# Tuning a minibinder against a Fusarium RanBP2-type domain-containing protein

## The starting design

The starting design is a helical minibinder of 92 residues, modelled against a RanBP2-type domain-containing protein from Fusarium. The target sequence may represent just one domain of that protein.

Target sequence: MPQKTTEPRDDHILWECKRLKDATSTTCCGKFNGMRDEKCGWCKTNRDVGSMAVDRTRKTIGKLVEKNADGLDVWKYDDDAPSTKL

Starting binder: SLRRLLRRLRRRWRRSMRRVRRQIRRRSKRAVLKMLKREYSIIMPQMQYIDQQLHQQLQQQPSQQLQQLYDMVNDVTYDITVDYEFYAMVLQ

The predicted pose of the binder on its target:
């Protein structure tokens, strides 16, 4: 339970869109967006489950695991993620 | 060319970041944030245009030269995004 939160970590500056580019693609969007943006600026889709949490050094530090009943994003950060420098 | 435009946008962003870092100590947070937002709004649509054009060209006629340029677009876009989000957070 302490592993999930609706409050983003201070070092969680970006999110990576993992939306598949289309129905026939095995590749995802892969573009980075600021945490203040709830839609990807590149593919124009809403931030959704599977998006990766990224710090300022391009390191994946967690992921979006669910949206709660209020529609808030619930993040799970990697256990013992070693670089939380903000 | 798209390569020249990309290099120009990168230089312009780097200049803007030097200005932001210098003026944080001299001007209000609101004034510096306004300058940052303005530069971002000018540069990022052009980066997205370059991205779209290179994506289309790569689908039509893949080449190592085009792929390397597209990789550079991704790197520059990432750097701009990180700088923008970091300073927007600091200056709020």
């Amino acid at each position: 339970m302490p592993q999930k939160t609706t409050e983003p970590r201070d070092d969680h500056i970006l999110w990576e869109c993992k939306r598949l580019k289309d129905a026939t693609s095995t590749t995802c969007c892969g573009k980075f967006n600021g945490m203040r943006d709830e839609k990807c600026g590149w593919c124009k889709t809403n931030r959704d489950v599977g998006s990766m949490a990224v710090d300022r050094t391009r390191k994946t530090i967690g992921k979006l695991v669910e949206k709660n009943a209020d529609g808030l994003d619930v993040w799970k950060y990697d256990d013992d993620a070693p670089s939380t420098k903000l | 060319s798209l390569r020249r435009l990309l290099r120009r946008l990168r230089r312009r962003w780097r200049r803007s970041m030097r200005r932001v870092r210098r003026q944080i100590r001299r001007r209000s947070k609101r004034a510096v944030l306004k300058m940052l937002k303005r530069e971002y709004s000018i540069i990022m649509p052009q980066m997205q245009y370059i991205d779209q054009q290179l994506h289309q060209q790569l689908q039509q006629q893949p080449s190592q030269q085009l792929q390397q340029l597209y990789d550079m677009v991704n790197d520059v876009t990432y750097d701009i995004t990180v700088d923008y989000e970091f300073y927007a957070m600091v200056l709020q």

All structures and effects on binding described here are computed, and none has been tested by experiment.

The binder meets the target with helices 2 and 3. Binder residues M44, Q48, D51 and T77 gather around the target's W42, while the target's K31 forms a salt bridge with binder D51 and hydrogen bonds with binder Y70 and N74.

Along helix 3, binder Y78 lies against the target's strand residues L14 and F32, and binder D75 pairs with R58 in a target loop. Binder V82 and F86 rest on R56 of that same loop, and binder E85 reaches the target loop bearing G34, R36 and D37.

Each variant is compared with the baseline, the best design so far, which is initially the starting design.

## T77F

Binder T77, on helix 3, sits against the target's W42. Replacing it with phenylalanine is predicted to be deleterious, and the substitution is dropped. The variant cannot be placed reliably on the target, so its contacts are unknown. One possibility is that a space suited to threonine is too tight for a benzyl group.

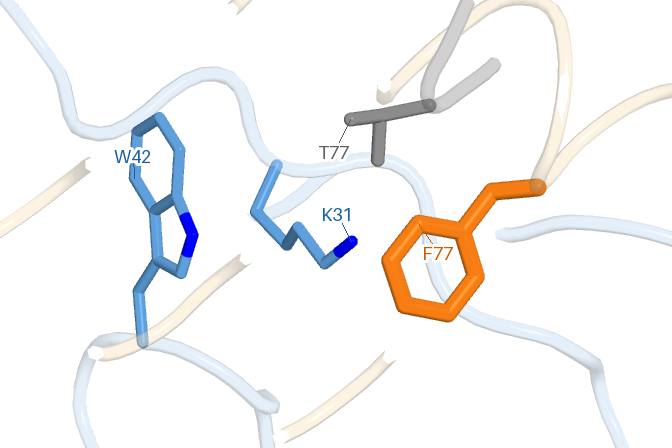
T77F beside target K31 and W42, with the old side chain in gray, the new one in orange and target residues in blue. Dashes in these pictures mark polar contacts in a single prediction; the text counts only contacts that most of the models share.

## Q48Y

On helix 2, binder Q48 touches target W42 and hydrogen-bonds to the backbone of target G41. Tyrosine here is predicted to be neutral, so Q48 stays. The new side chain lies against both G41 and W42 without making the hydrogen bond. Its broad ring may make up for the lost polar contact.

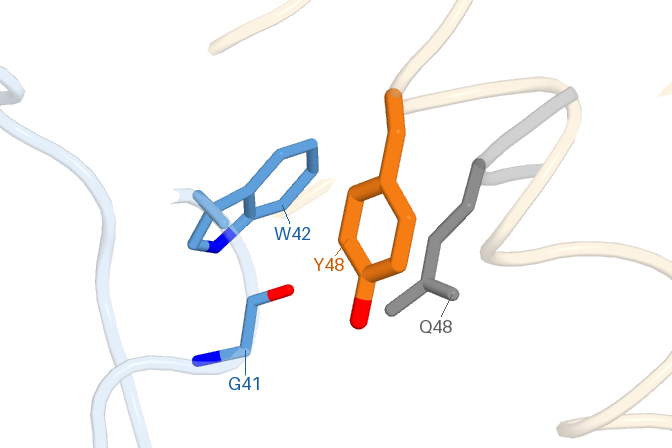
Q48Y with target G41 and W42.

## Y84E

Binder Y84, on helix 3, only grazes the target's R36. The glutamate variant is inferior by the score and is set aside. An acid near an arginine might suggest a salt bridge, but no dependable binding arrangement emerges. The faint original contact does not explain this result.

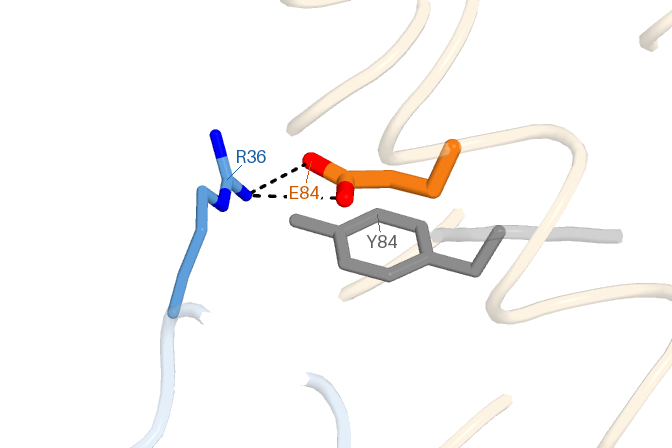
Y84E near target R36.

## H55R

Arginine replaces binder H55, a helix 2 residue in marginal contact with target K21. The modelled interaction is essentially unchanged, and the baseline keeps histidine. R55 ends up near another positive charge, target K31, which offers it no obvious attraction. The flexibility of both side chains may soften any repulsion.

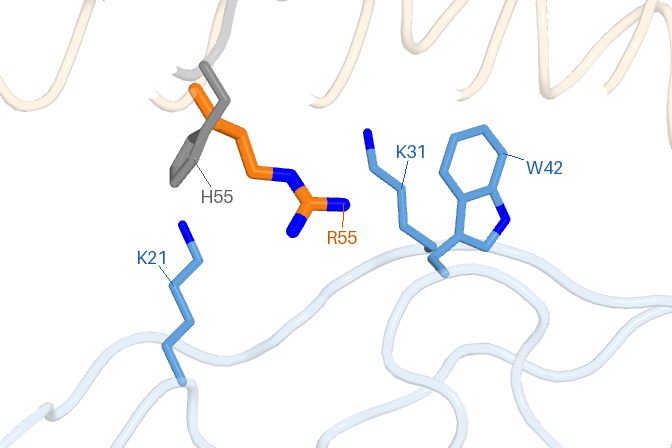
H55R with target K21, K31 and W42.

## Q48V

This substitution puts valine in place of binder Q48, which reaches target W42 and the G41 backbone. It is computed to be unfavorable and is not kept. The model gives no trustworthy placement for the variant. Valine may be too short to cover the surface that glutamine and tyrosine both reach, and its branched shape is also less suited to a helix.

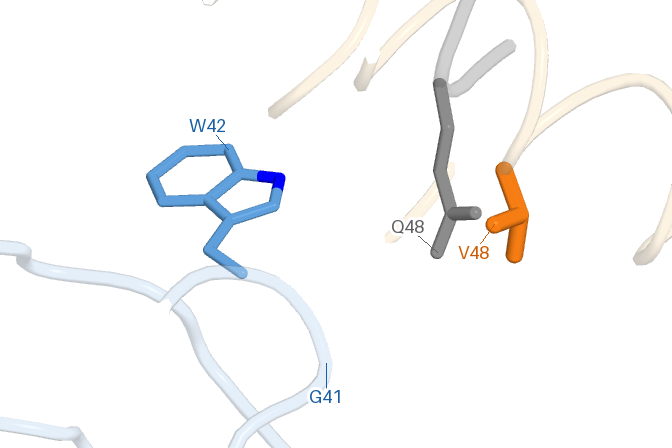
Q48V alongside target G41 and W42.

## E85K

Binder E85, on helix 3, touches target L14 and G34 and forms a salt bridge with target R36, while lying near the target's acidic D37. Reversing its charge with lysine is predicted to be deleterious, so glutamate remains. How the variant would sit is uncertain. Plausibly, losing the attraction to R36 costs more than relieving the repulsion from D37 returns.

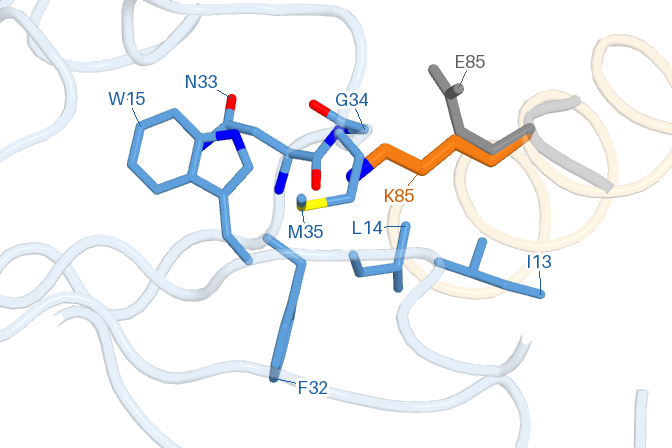
E85K laid onto the earlier design's pose, with target residues including I13, L14, F32 and G34.

## Q48N

Asparagine retains the amide of binder Q48, the partner of target G41 and W42, on a chain one carbon shorter. The variant is inferior by the score and is discarded. It too lacks a well-defined position on the target. Since tyrosine is tolerated while valine and asparagine are not, reach appears to matter more here than having an amide.

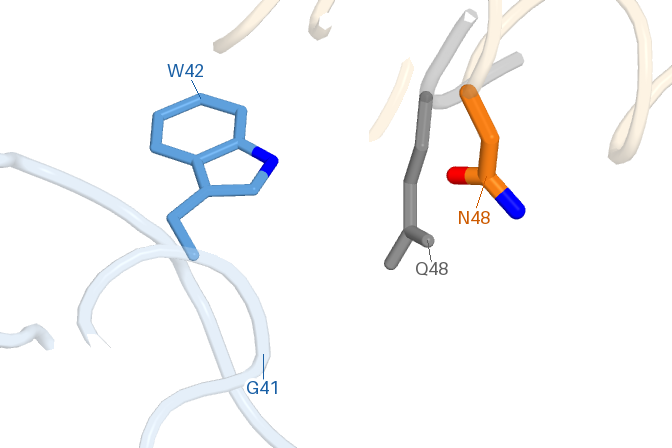
Q48N next to target G41 and W42.

## Y70D

Binder Y70, on helix 3, hydrogen-bonds to target K31. With aspartate in its place, the variant is level with the baseline by the score and is not adopted. D70 has no consistent contact with the target. The hydrogen bond therefore seems dispensable, perhaps because K31 has other partners, including binder D51.

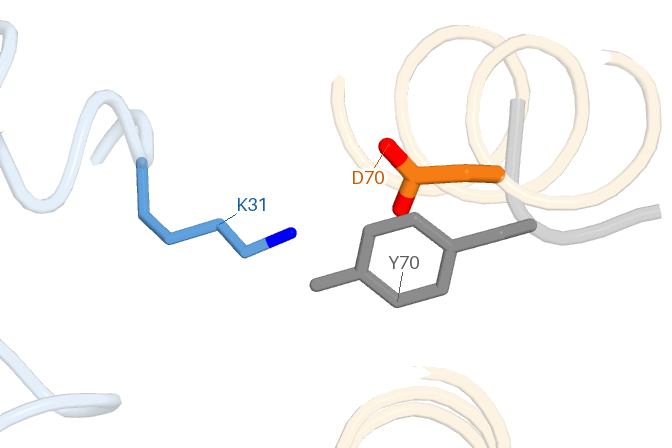
Y70D with target K31.

## M44V

Binder M44, on helix 2, leans against target W42. Shortening it to valine is predicted to be neutral, and methionine is retained. V44 only brushes the tryptophan, which suggests that close contact from this position contributes little. Residues that touch the same target side chain need not matter equally.

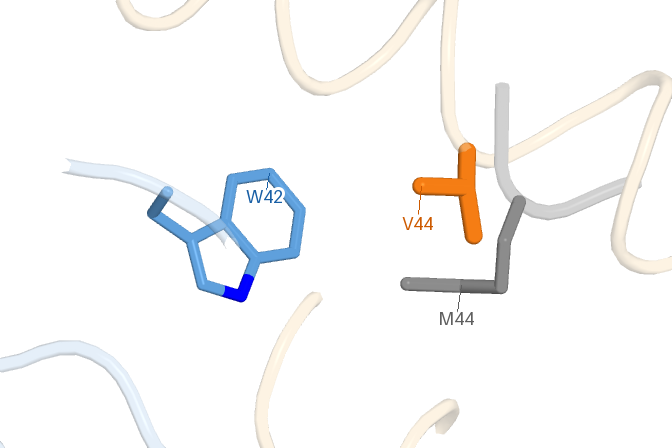
M44V beside target W42.

## Y78F

Binder Y78, on helix 3, contacts target L14, F32 and R58 and hydrogen-bonds to the R58 backbone. Phenylalanine removes only its hydroxyl group. The modelled interaction gets much stronger, and Y78F becomes the baseline.

F78 loses the hydrogen bond but keeps those neighbors and adds target R56 and T57. Elsewhere, binder E85 gains contact with target I13. A likely explanation is that a fully nonpolar ring settles better between the hydrophobic strand residues and the loop. Burying a hydroxyl means stripping water from it, a cost that a hydrogen bond does not always repay.

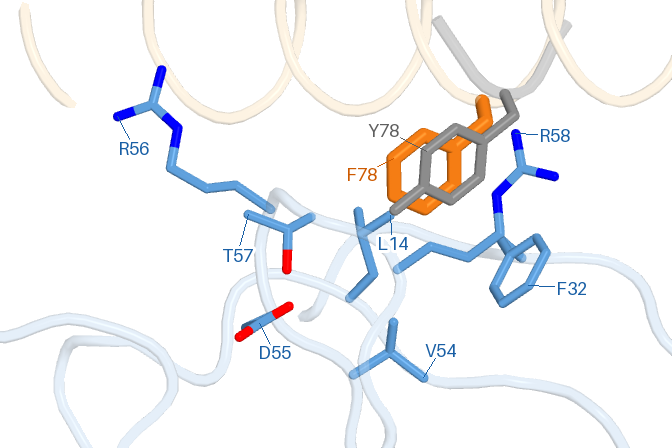
Y78F among target L14, F32, R56, T57 and R58.

## E85D

In the Y78F baseline, binder E85 touches target I13, G34 and R36 and remains close to target D37. Aspartate preserves the charge on a shorter side chain. The substitution is computed to be strongly unfavorable and is rejected.

D85 retains only the I13 contact, and binder V82 comes away from target R56. Negative charge alone is evidently insufficient. Taken with E85K, this suggests that the position needs both the length and the charge of glutamate.

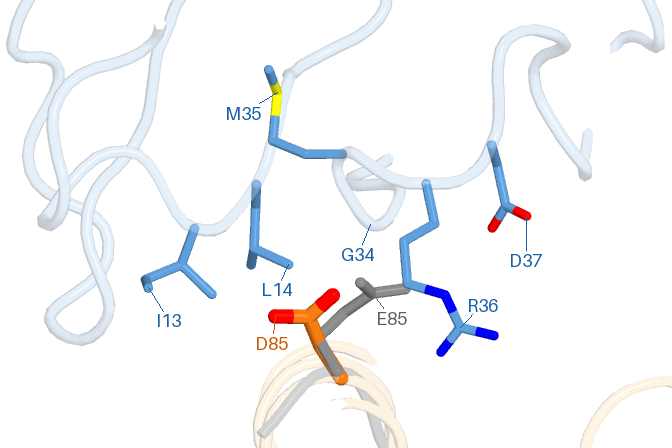
E85D with target I13, G34, R36 and D37.

## M44Y

Tyrosine replaces binder M44 beside target W42. The predicted effect is neutral, so the baseline stays as it is. Y44 rests against W42 and hydrogen-bonds to it, while binder E85 trades its close packing with target R36 for a salt bridge. With valine and tyrosine both tolerated, position 44 looks permissive, and an added hydrogen bond need not bring a net gain.

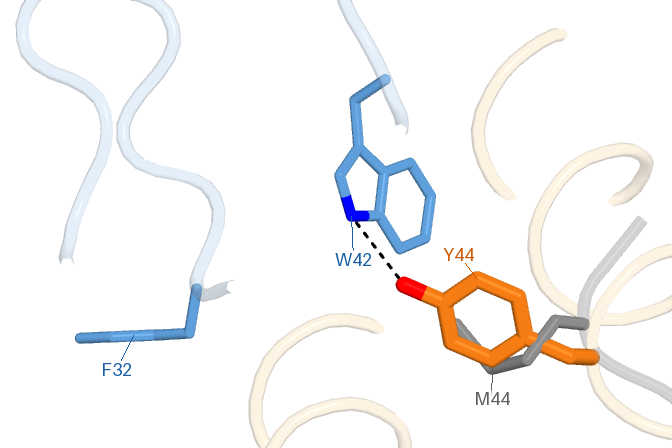
M44Y with target F32 and W42.

## H55E

Binder H55 has no persistent target contact in the current baseline. Changing it to glutamate is predicted to be beneficial, and the baseline becomes H55E+Y78F.

E55 forms a salt bridge with target K21, and binder E85 gains a hydrogen bond to the backbone of target R36. Charge complementarity is the probable reason for the gain: this part of helix 2 faces target lysines, which an acid can pair with in a way that neither histidine nor arginine offers.

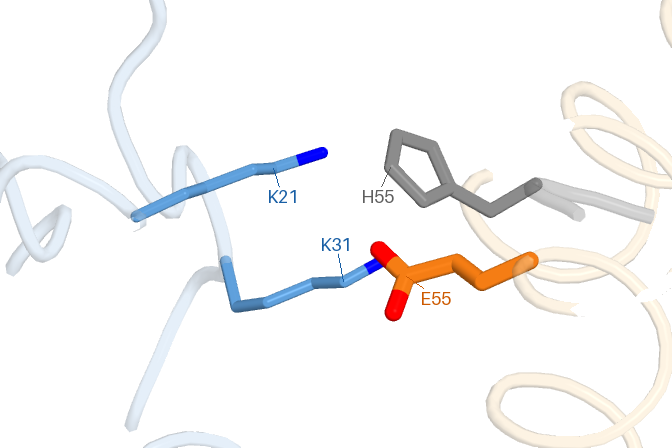
H55E with target K21 and K31.

## T81Q

Binder T81, on helix 3, touches target L14 in the baseline. The variant with a longer glutamine here is superior by the score, making H55E+Y78F+T81Q the baseline.

Q81 keeps the L14 contact, extends to target F32 and hydrogen-bonds to its backbone. Binder F78 also picks up contact with target T57, which comes and goes between models. In exchange, binder V82 loses contact with target L14, and binder E85 loses both its packing and its hydrogen bond with target R36. Glutamine's ability to reach the strand backbone probably outweighs these losses.

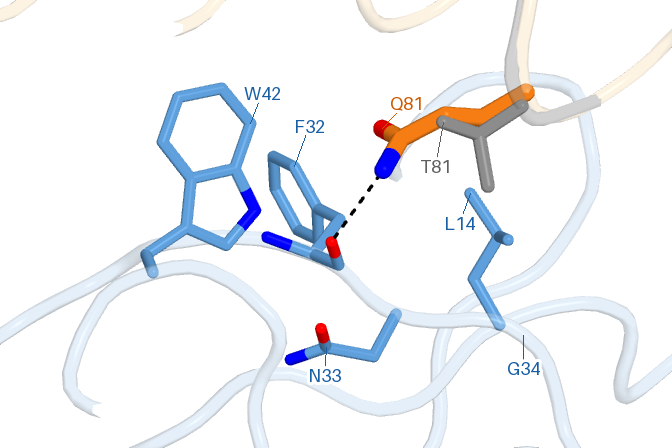
T81Q with target L14, F32, N33, G34 and W42.

## D75N

Binder D75, on helix 3, forms a salt bridge with target R58. Its uncharged counterpart, asparagine, leaves the modelled interaction about as strong as before and is not carried forward. N75 hydrogen-bonds to the same arginine, so a polar partner may be enough here.

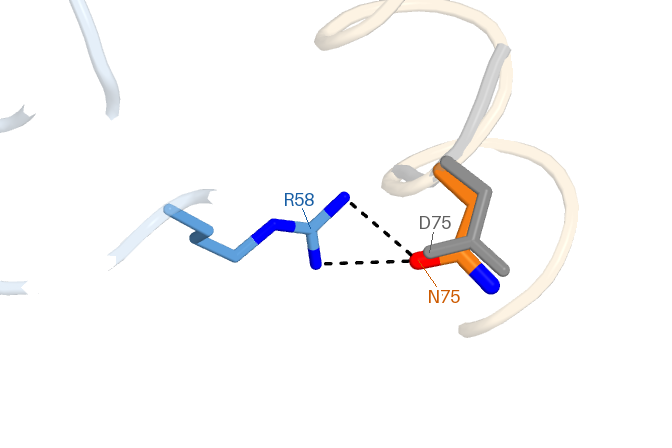
D75N beside target R58.

## V32I

Binder V32 lies on helix 2 and makes no lasting contact with the target. Enlarging it to isoleucine is predicted to be neutral, and valine stays. I32 does not engage the target either, as expected for a conservative substitution away from the interface.

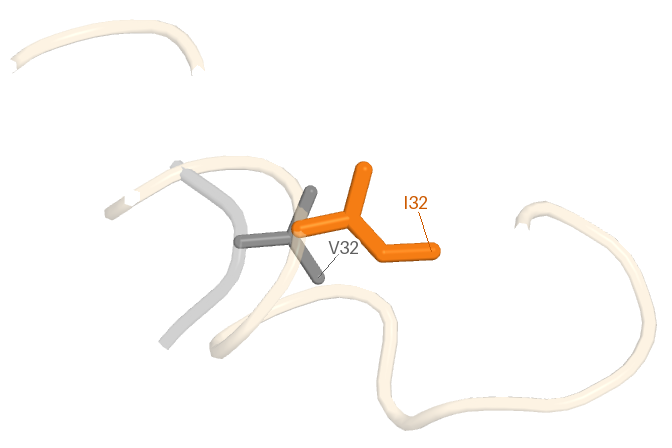
V32I, with no target residue close enough to be drawn.

## L5R

Binder L5, on helix 1, is also out of contact with the target. The arginine variant is comparable to the baseline by the score and is not taken up. R5 finds no target partner, and its charge is presumably too distant to matter.

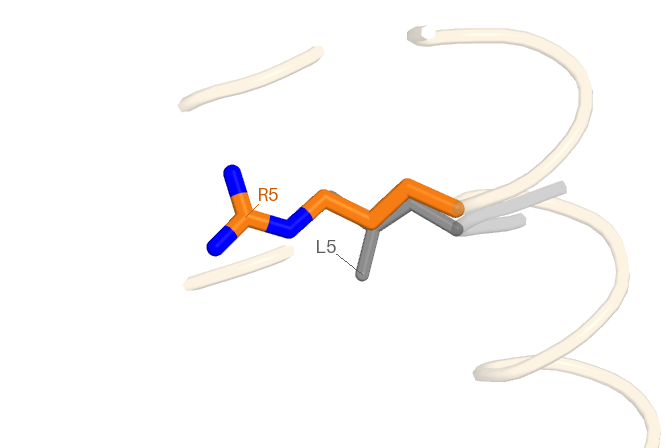
L5R, with no target residue near enough to appear.

## The final design

The best design is H55E+Y78F+T81Q. It is far superior to the starting design by the score, and its interface is predicted with confidence.

Final binder: SLRRLLRRLRRRWRRSMRRVRRQIRRRSKRAVLKMLKREYSIIMPQMQYIDQQLEQQLQQQPSQQLQQLYDMVNDVTFDIQVDYEFYAMVLQ

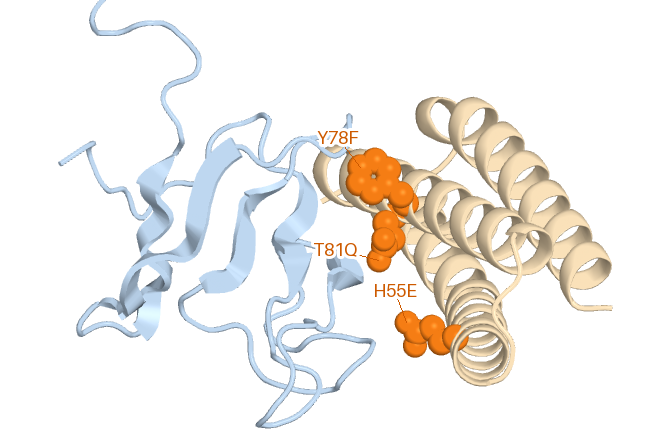
The whole final complex, with the target in pale blue, the binder in pale orange and the side chains changed by H55E+Y78F+T81Q as orange spheres.

## What this target wants from a binder

The predictions favor a nonpolar aromatic ring at binder position 78, seated among target L14, F32 and the R56 to R58 loop. Phenylalanine there gives the largest computed gain. Nearby on helix 3, they favor glutamine at 81 to reach the backbone of target F32, and glutamate at 85 against target I13 and G34. The contact between binder E85 and target R36 varies and is absent from the final model, so that pairing alone is unlikely to explain the preference.

Around target W42, the models favor a long side chain at binder position 48, either glutamine or tyrosine, and threonine over phenylalanine at 77. Acids suit the neighboring lysines: in the final model, binder E55 pairs with target K21 and K31. Binder D51 also pairs with K31, although no variant tests its contribution.

Binder positions 44, 70 and 75 tolerate the substitutions tried, as do the remote positions 5 and 32. The predictions argue against shortening the side chain at 48 or 85, reversing the charge at 85, placing a bulky ring at 77, or replacing Y84 with glutamate.